The starting design is a 91-residue minibinder that lays one strand along a strand of its target, the Toprim domain of recombination protein RecR from Helicobacter pylori. All structures and binding outcomes here are computational predictions, not measurements.

Target: SQLCMVLHPRDVFILEDLKDFLGRYYVLNSIEEVDFNALEKRLIEENIKEIIFAFPPTLANDSLMLYIEDKLQHFHLTFTKIAQGVP

Starting design: MSVLDRAILLMAEALDELAADGSEEDAVLVNMTLREEDGKGRPRYVTFNFWVSREGAEKMFARFDRAAARDPGLAPMVAAMRRQIEEKLAQ

In silico complex, binder last:
């Protein structure tokens, strides 16, 4: 399964227009704090193998992506970035 | 537009209003997941990760109530949203 992380609720619709079905979205409304206990539990329960970041390419967002990758590196996940809003 | 899609839009509005208030001194971190199956039985999941104070949550609940009044199909989803937020606030 895949989990697509986005920054705002409306981003879900943008991503669904670009892909047929992603199924699982995680909306970050707090840039600097993620509930990793809840996220890790969900990764296990739903057998998530890939996290897709759909963030605008800013320095802050790049740092957030690296932080999340570091926190989750023990899960043997594939991390993918897709550009938001630009073909 | 599915019930989940309408709930996502409702949350977009609610979170926009919450951000405009700027008050987060006693906020808690909510991790709220909404689930709905598509027409082929495939589940859709959307998780919202956000800070909210008790005061902010009361404003969200008022918005939820107005939305459910105009769109009764949202009522079960609104109930699930309220329940998850209240559980975090009670901690």
């Amino acid at each position: 399964s895949q989990l697509c992380m986005v920054l705002h609720p409306r981003d879900v619709f943008i991503l669904e227009d670009l892909k047929d079905f992603l199924g699982r979205y995680y909306v970050l409304n707090s840039i600097e704090e993620v509930d990793f206990n809840a996220l890790e539990k969900r990764l296990i329960e739903e057998n998530i193998k890939e996290i897709i970041f759909a963030f605008p390419p800013t320095l802050a967002n790049d740092s957030l992506m690296l932080y999340i990758e570091d926190k989750l590196q023990h899960f043997h996940l594939t991390f993918t970035k897709i550009a938001q809003g630009v073909p | 537009m599915s019930v989940l899609d309408r709930a996502i839009l409702l949350m977009a509005e609610a979170l926009d209003e919450l951000a405009a208030d700027g008050s987060e001194e006693d906020a808690v971190l909510v991790n709220m997941t909404l689930r709905e199956e598509d027409g082929k039985g495939r589940p859709r999941y959307v998780t919202f990760n956000f800070w909210v104070s008790r005061e902010g949550a009361e404003k969200m609940f008022a918005r939820f109530d107005r939305a459910a009044a105009r769109d009764p199909g949202l009522a079960p989803m609104v109930a699930a949203m309220r329940r998850q937020i209240e559980e975090k606030l009670a901690q």

On the binder's second strand, Y45, T47 and N49 make backbone hydrogen bonds with target G23, Y25, V27 and N29. The binder's first helix covers target P9 and F13, and its D16 forms a salt bridge with target R10. Its first strand reaches target Y26, D35 and A38. Each candidate carries substitutions in the reference, the best binder so far, and is compared with it.

The first candidate makes P43->V and Y45->E on the second strand. P43 grazes target F21 and G23, while the Y45 ring rests on target R24. Predicted binding is improved, and this becomes the reference. V43 remains peripheral, but E45 keeps the backbone bonds and forms salt bridges with target R24 and R42. These plausibly outweigh repulsion from nearby target E46, though neither substitution is tested alone.

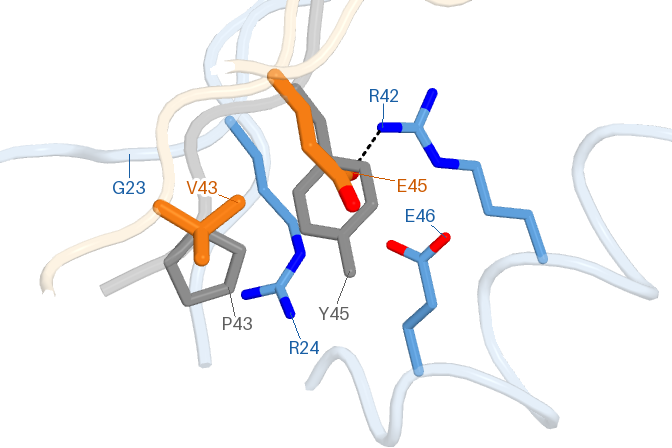
Y45->E and P43->V near target G23, R24, R42 and E46, with old side chains gray, new ones orange and target residues blue. Dashes in these pictures mark polar contacts in a single prediction; some don't hold up in repeat predictions, and the text doesn't count them.

Next come T33->F and N49->Q. T33, on the first strand, only brushes target R42; N49 hydrogen-bonds to target Y26 and the V27 backbone. The candidate ranks better, and both substitutions carry forward. F33 lies against target R42, while Q49 reaches target L28 and V34 and bonds to the backbone of target E33 and D35. Either larger side chain may help by spanning a gap.

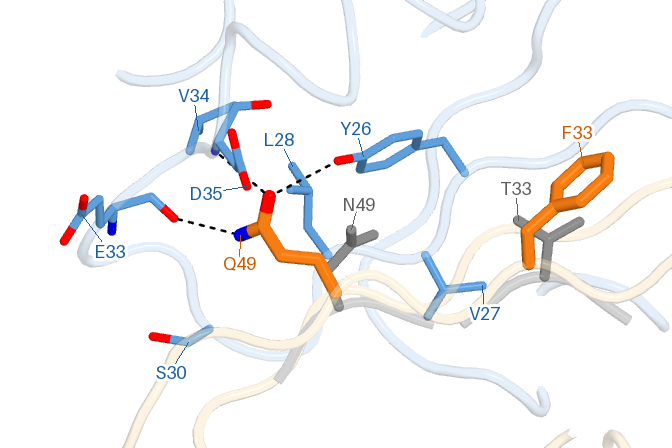
N49->Q and T33->F, with target Y26, L28, E33, V34 and D35.

A12->Y and Q49->W introduce two aromatics. A12 sits in the first helix against target P9 and R10, and Q49 holds the target loop from E33 to D35. Predicted binding is greatly reduced. No reliable bound arrangement emerges, so contacts cannot explain the loss, although either ring might be too bulky for its site.

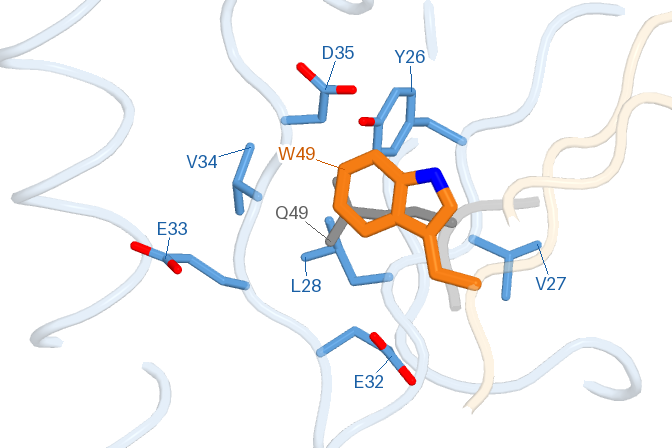
Q49->W among target Y26, L28, E33, V34 and D35.

R44->E and V46->E make the second strand more acidic. In the reference, R44 forms a salt bridge with target E16, and V46 rests on target Y25. This candidate ranks far worse, and its placement on the target is uncertain. Repulsion from target E16 is one possible cause; burying a charge against target Y25 is another.

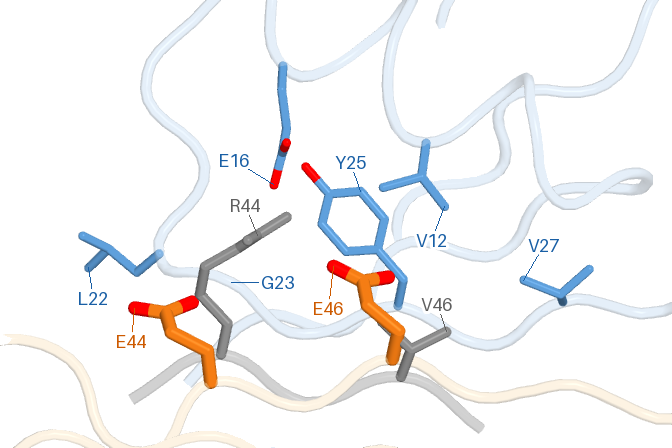
V46->E and R44->E, laid onto the reference pose near target V12, E16, Y25 and V27.

E45->T and T47->D shift a negative charge along the same strand. E45 pairs with target R24 and R42 but lies near target E46, while T47 touches target Y26 and hydrogen-bonds to target R42. The pair is expected to enhance affinity and enters the reference. D47 now packs against target R42 and forms a salt bridge with it, and both positions keep their backbone bonds. Engaging that arginine without crowding target E46 may be worth losing the bridges from position 45 and binder Q49's contact with target Y26.

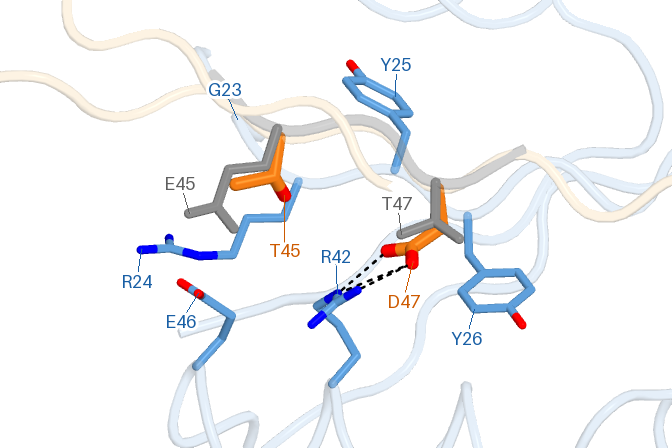
T47->D and E45->T beside target R24, Y26, R42 and E46.

The following candidate combines L29->N with T45->W. Binder L29, on the first strand, leans on target E33 and D35, whereas T45 contributes only backbone bonds. It ranks worse. W45 spreads over target L3, R24, R42 and E46, and the new asparagine trades leucine's packing for a bond to the target E33 backbone. The lost packing may matter more than anything the tryptophan adds.

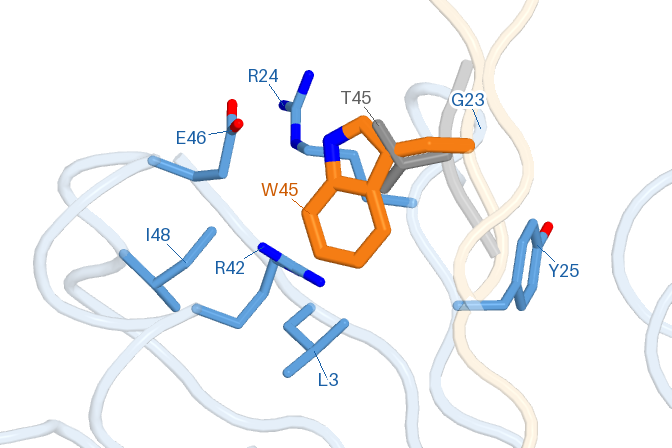
T45->W with target L3, R24, R42 and E46.

L29->K and V43->E put charges in place of the leucine against target E33 and D35 and the valine skimming target F21 and G23. Predicted binding is reduced. K29 gains a salt bridge with target E33, but E43 sits near the like-charged target E46, and binder N31 loses its hydrogen bond to target Y26. Either effect could offset the new bridge.

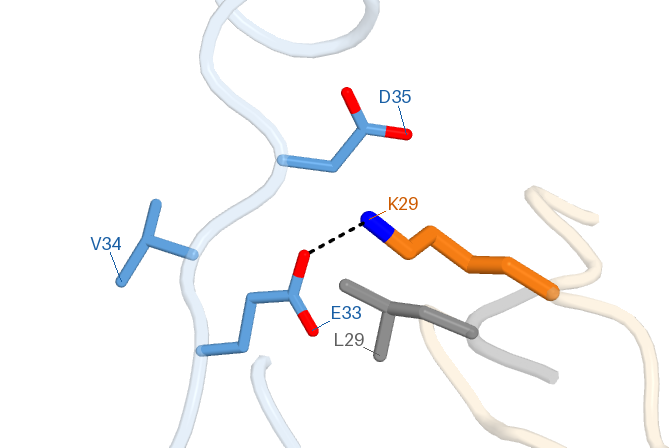
L29->K beside target E33, V34 and D35.

E13->Q and V43->S alter the rim, where E13 scarcely meets target R10 and V43 is similarly loose against target F21 and G23. Predicted binding is essentially unchanged, so the reference stays. Q13 and S43 remain marginal, which probably explains the tolerance. A salt bridge appears between binder R35 and target E46 without evident benefit.

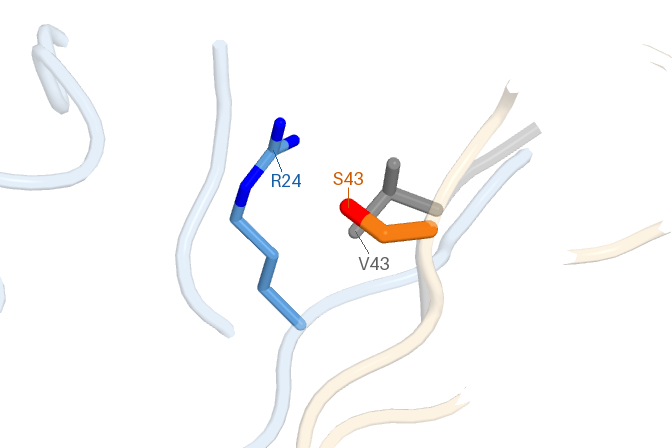
V43->S near target R24.

Another candidate pairs W51->R with A68->L. W51 rests on target E33, and A68, in the second helix, has no lasting contact with the target. It ranks about level with the reference and is not kept. R51 touches target S30 and forms a salt bridge with target E33, perhaps an even exchange for the aromatic packing. L68 stays out of the interface.

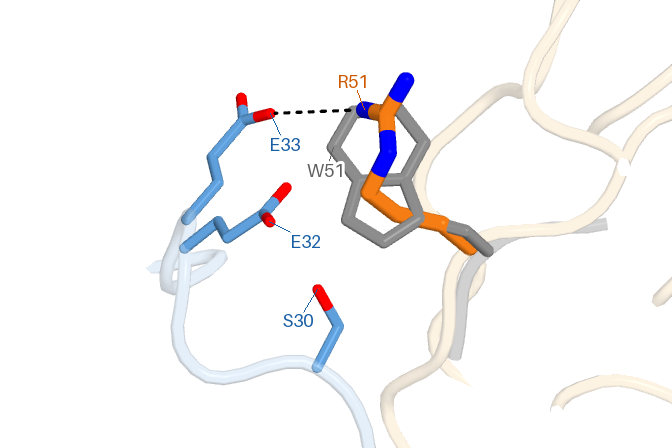
W51->R with target S30, E32 and E33.

I8->F and Q49->N change both helix and strand. I8 nestles against target P9 and F13, while Q49 contacts target L28, V34 and the loop backbone around V34. Affinity is expected to fall sharply. F8 leaves target P9 for V12 while retaining F13; N49 gains bonds to target Y26, N29 and S30 but lets go of target E33 and V34. The ring may fit poorly between the helices, compounding the shorter amide's looser hold on the loop.

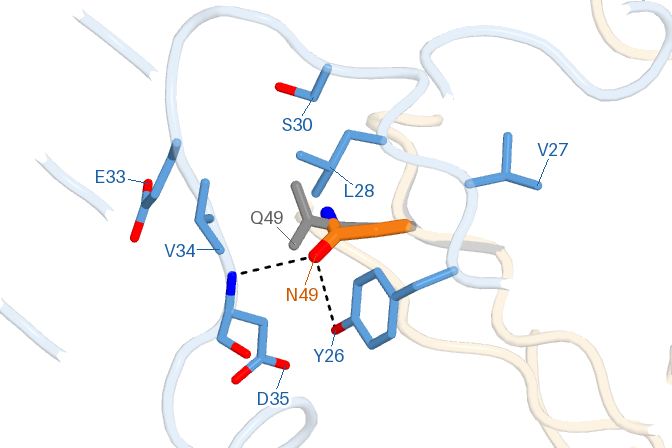
Q49->N among target Y26, L28, S30, V34 and D35.

V46->W and F50->Y enlarge second-strand residues that touch target Y25 and N29, respectively. The result ranks far worse. Both contacts survive, and W46 also reaches target V12, but binder L15 loses target P9 and N29. This suggests that the added bulk disturbs how the first helix sits.

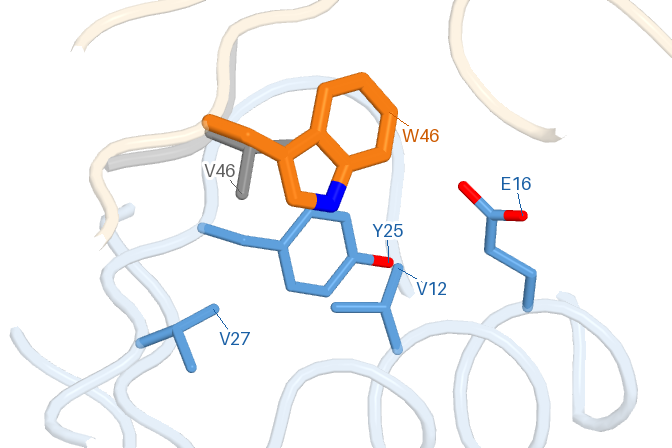
V46->W near target V12, E16, Y25 and V27.

R44->F and D47->P replace the binder's salt-bridge partners for target E16 and R42. Predicted binding drops steeply, and the complex cannot be modelled with confidence. Neither new residue is charged, and proline lacks the backbone amide hydrogen used in strand pairing, so both charge pairing and the shared sheet probably suffer.

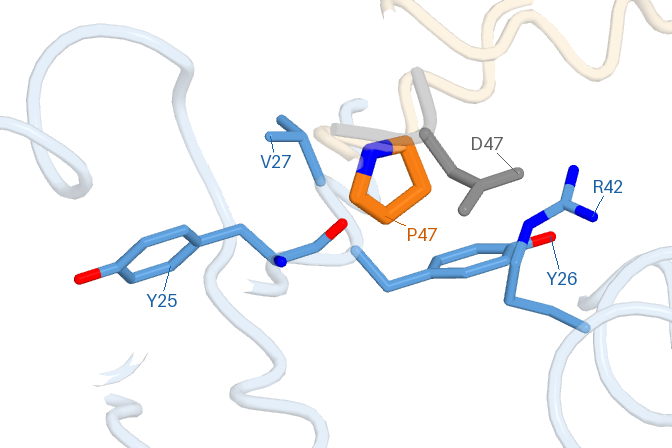
D47->P, laid onto the reference pose beside target Y25, Y26, V27 and R42.

F33->I accompanies Q49->N in the next candidate. F33 covers target R42, and Q49 extends to target L28 and V34. The combination is expected to reduce affinity. I33 still touches target R42, and N49 keeps the bonds to the target E33 and D35 backbone but no longer packs against V34. Shorter reach, loss of the flat ring against the arginine, or both may be responsible.

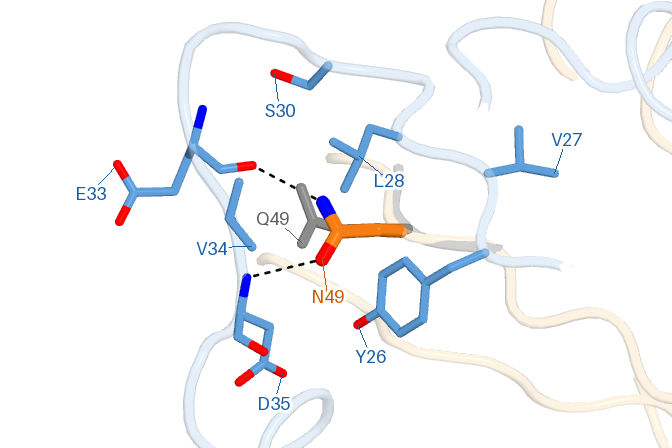
Q49->N with target Y26, L28, E33, V34 and D35.

L29->K and Q49->I both affect residues that contact the target loop from E33 to D35. This candidate ranks worse. K29 touches target D35 without forming a salt bridge, and I49 rests on target Y26, away from L28 and V34. An isoleucine side chain cannot hydrogen-bond to the loop backbone, a likely part of the cost.

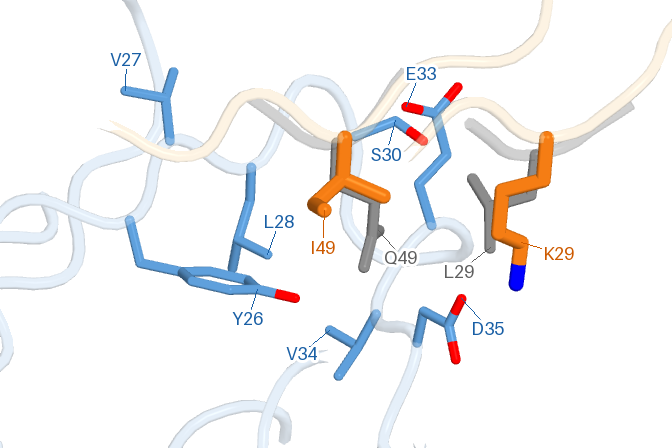
Q49->I and L29->K near target Y26, E33, V34 and D35.

L9->Y and Q49->R replace a helix leucine lying on target F13 and the glutamine bonded to the target E33 and D35 backbone. Predicted binding is reduced. Y9 stays on target F13, while R49 bonds to the backbone of target L28 and E33 but not D35. Binder L15, L29 and V46 lose their packing on target P9, E33 and Y25, respectively, hinting that the larger residues shift the fit.

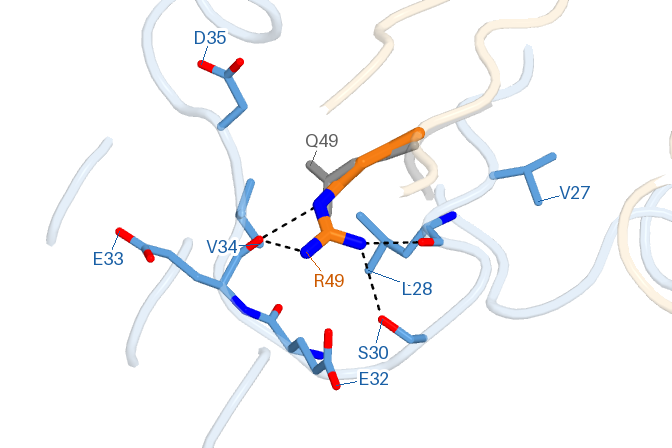
Q49->R beside target L28, E33, V34 and D35.

L29->D is then combined with Q49->N. L29 lies against target E33 and D35, and Q49 against target L28 and V34. The candidate ranks worse than the reference. D29 brings a negative charge next to target D35, and N49 gives up target L28, V34 and the E33 backbone. Repulsion and a reduced hold on the loop are both plausible causes.

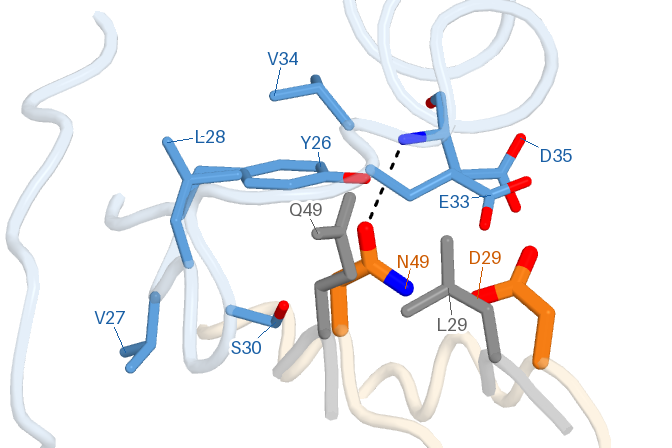
Q49->N and L29->D with target L28, E33, V34 and D35.

F33->T and Q49->N restore starting residues in place of the ring on target R42 and the glutamine reaching target V34. The reversal is expected to reduce affinity. T33 hydrogen-bonds to target R42, but binder D47 stops packing against that arginine, and N49 falls short of target V34. This agrees with the earlier predicted gain from F33 and Q49, without separating their contributions.

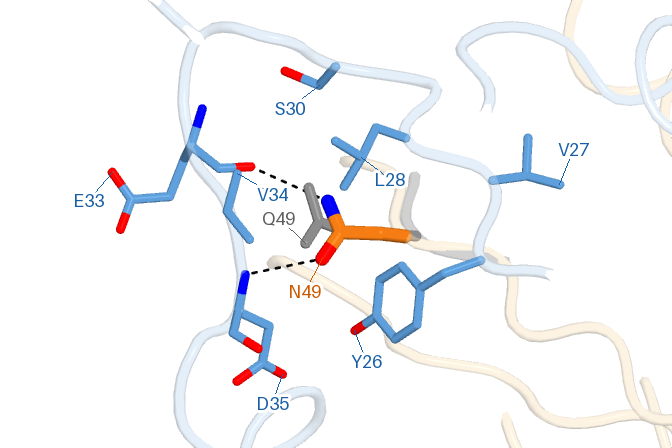
Q49->N near target Y26, V27, L28 and V34.

I8->V and D16->N trim a side chain on target P9 and F13 and neutralize the partner of target R10. Predicted binding is about the same, and the reference stands. V8 retains both contacts, whereas N16 makes no persistent one. The salt bridge seems to add little, perhaps because water competes for these charges.

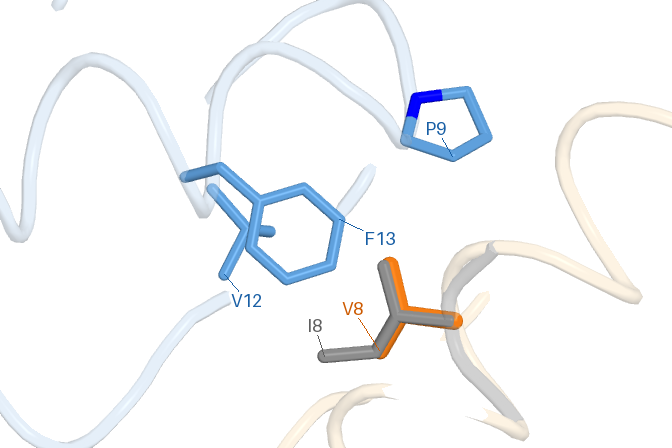
I8->V beside target P9, V12 and F13.

I8->V is also paired with E13->Y. I8 contacts target P9 and F13, and E13 lies just within reach of target R10. The ranking hardly moves, and neither substitution is kept. V8 touches target P9, V12 and F13, while Y13 remains at the fringe. A smaller branched side chain appears sufficient at position 8.

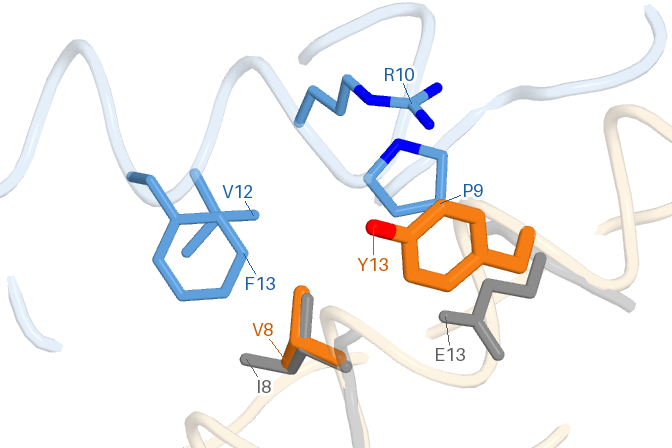
I8->V and E13->Y with target P9, R10, V12 and F13.

The best design overall carries T33->F, P43->V, Y45->T, T47->D and N49->Q relative to the start. It ranks far better than the starting design, and its interface is predicted with confidence.

Final design: MSVLDRAILLMAEALDELAADGSEEDAVLVNMFLREEDGKGRVRTVDFQFWVSREGAEKMFARFDRAAARDPGLAPMVAAMRRQIEEKLAQ

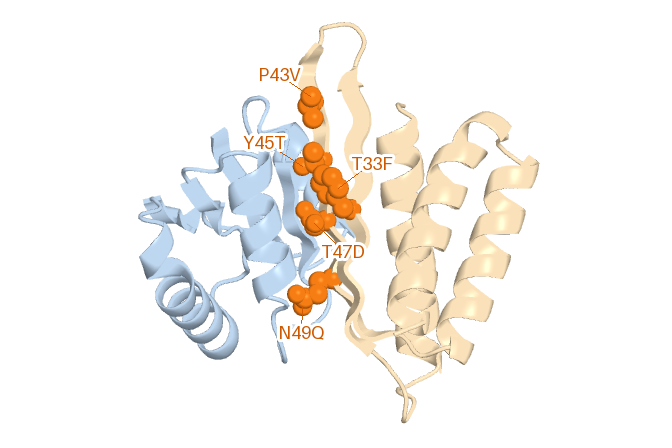
The final complex, with the target pale blue, the binder pale orange and side chains that differ from the start as orange spheres.

The predictions favor a binder whose positions 45, 47 and 49 pair through the backbone with target G23, Y25 and V27. Around target R42, they favor aspartate at 47 alongside threonine at 45, with phenylalanine at 33. Glutamine at 49 appears to combine the reach to touch target V34 with an amide that bonds to the surrounding backbone. Every candidate replacing it ranks worse, as does every one replacing L29, V46 or R44, though always with a second substitution present. That supports keeping leucine at 29, a compact hydrophobic residue at 46 against target Y25, and a positive charge at 44 facing target E16.

On the first helix, modest nonpolar side chains at binder 8, 9, 12 and 15 suit the patch around target P9 and F13. Binder positions 13, 16, 51 and 68 tolerate the substitutions tried, and 43 accepts serine. The predictions argue against bulky aromatics at 8, 12, 46 or 49, proline in the middle of the paired strand, and acidic side chains brought close to target E16, D35 or E46.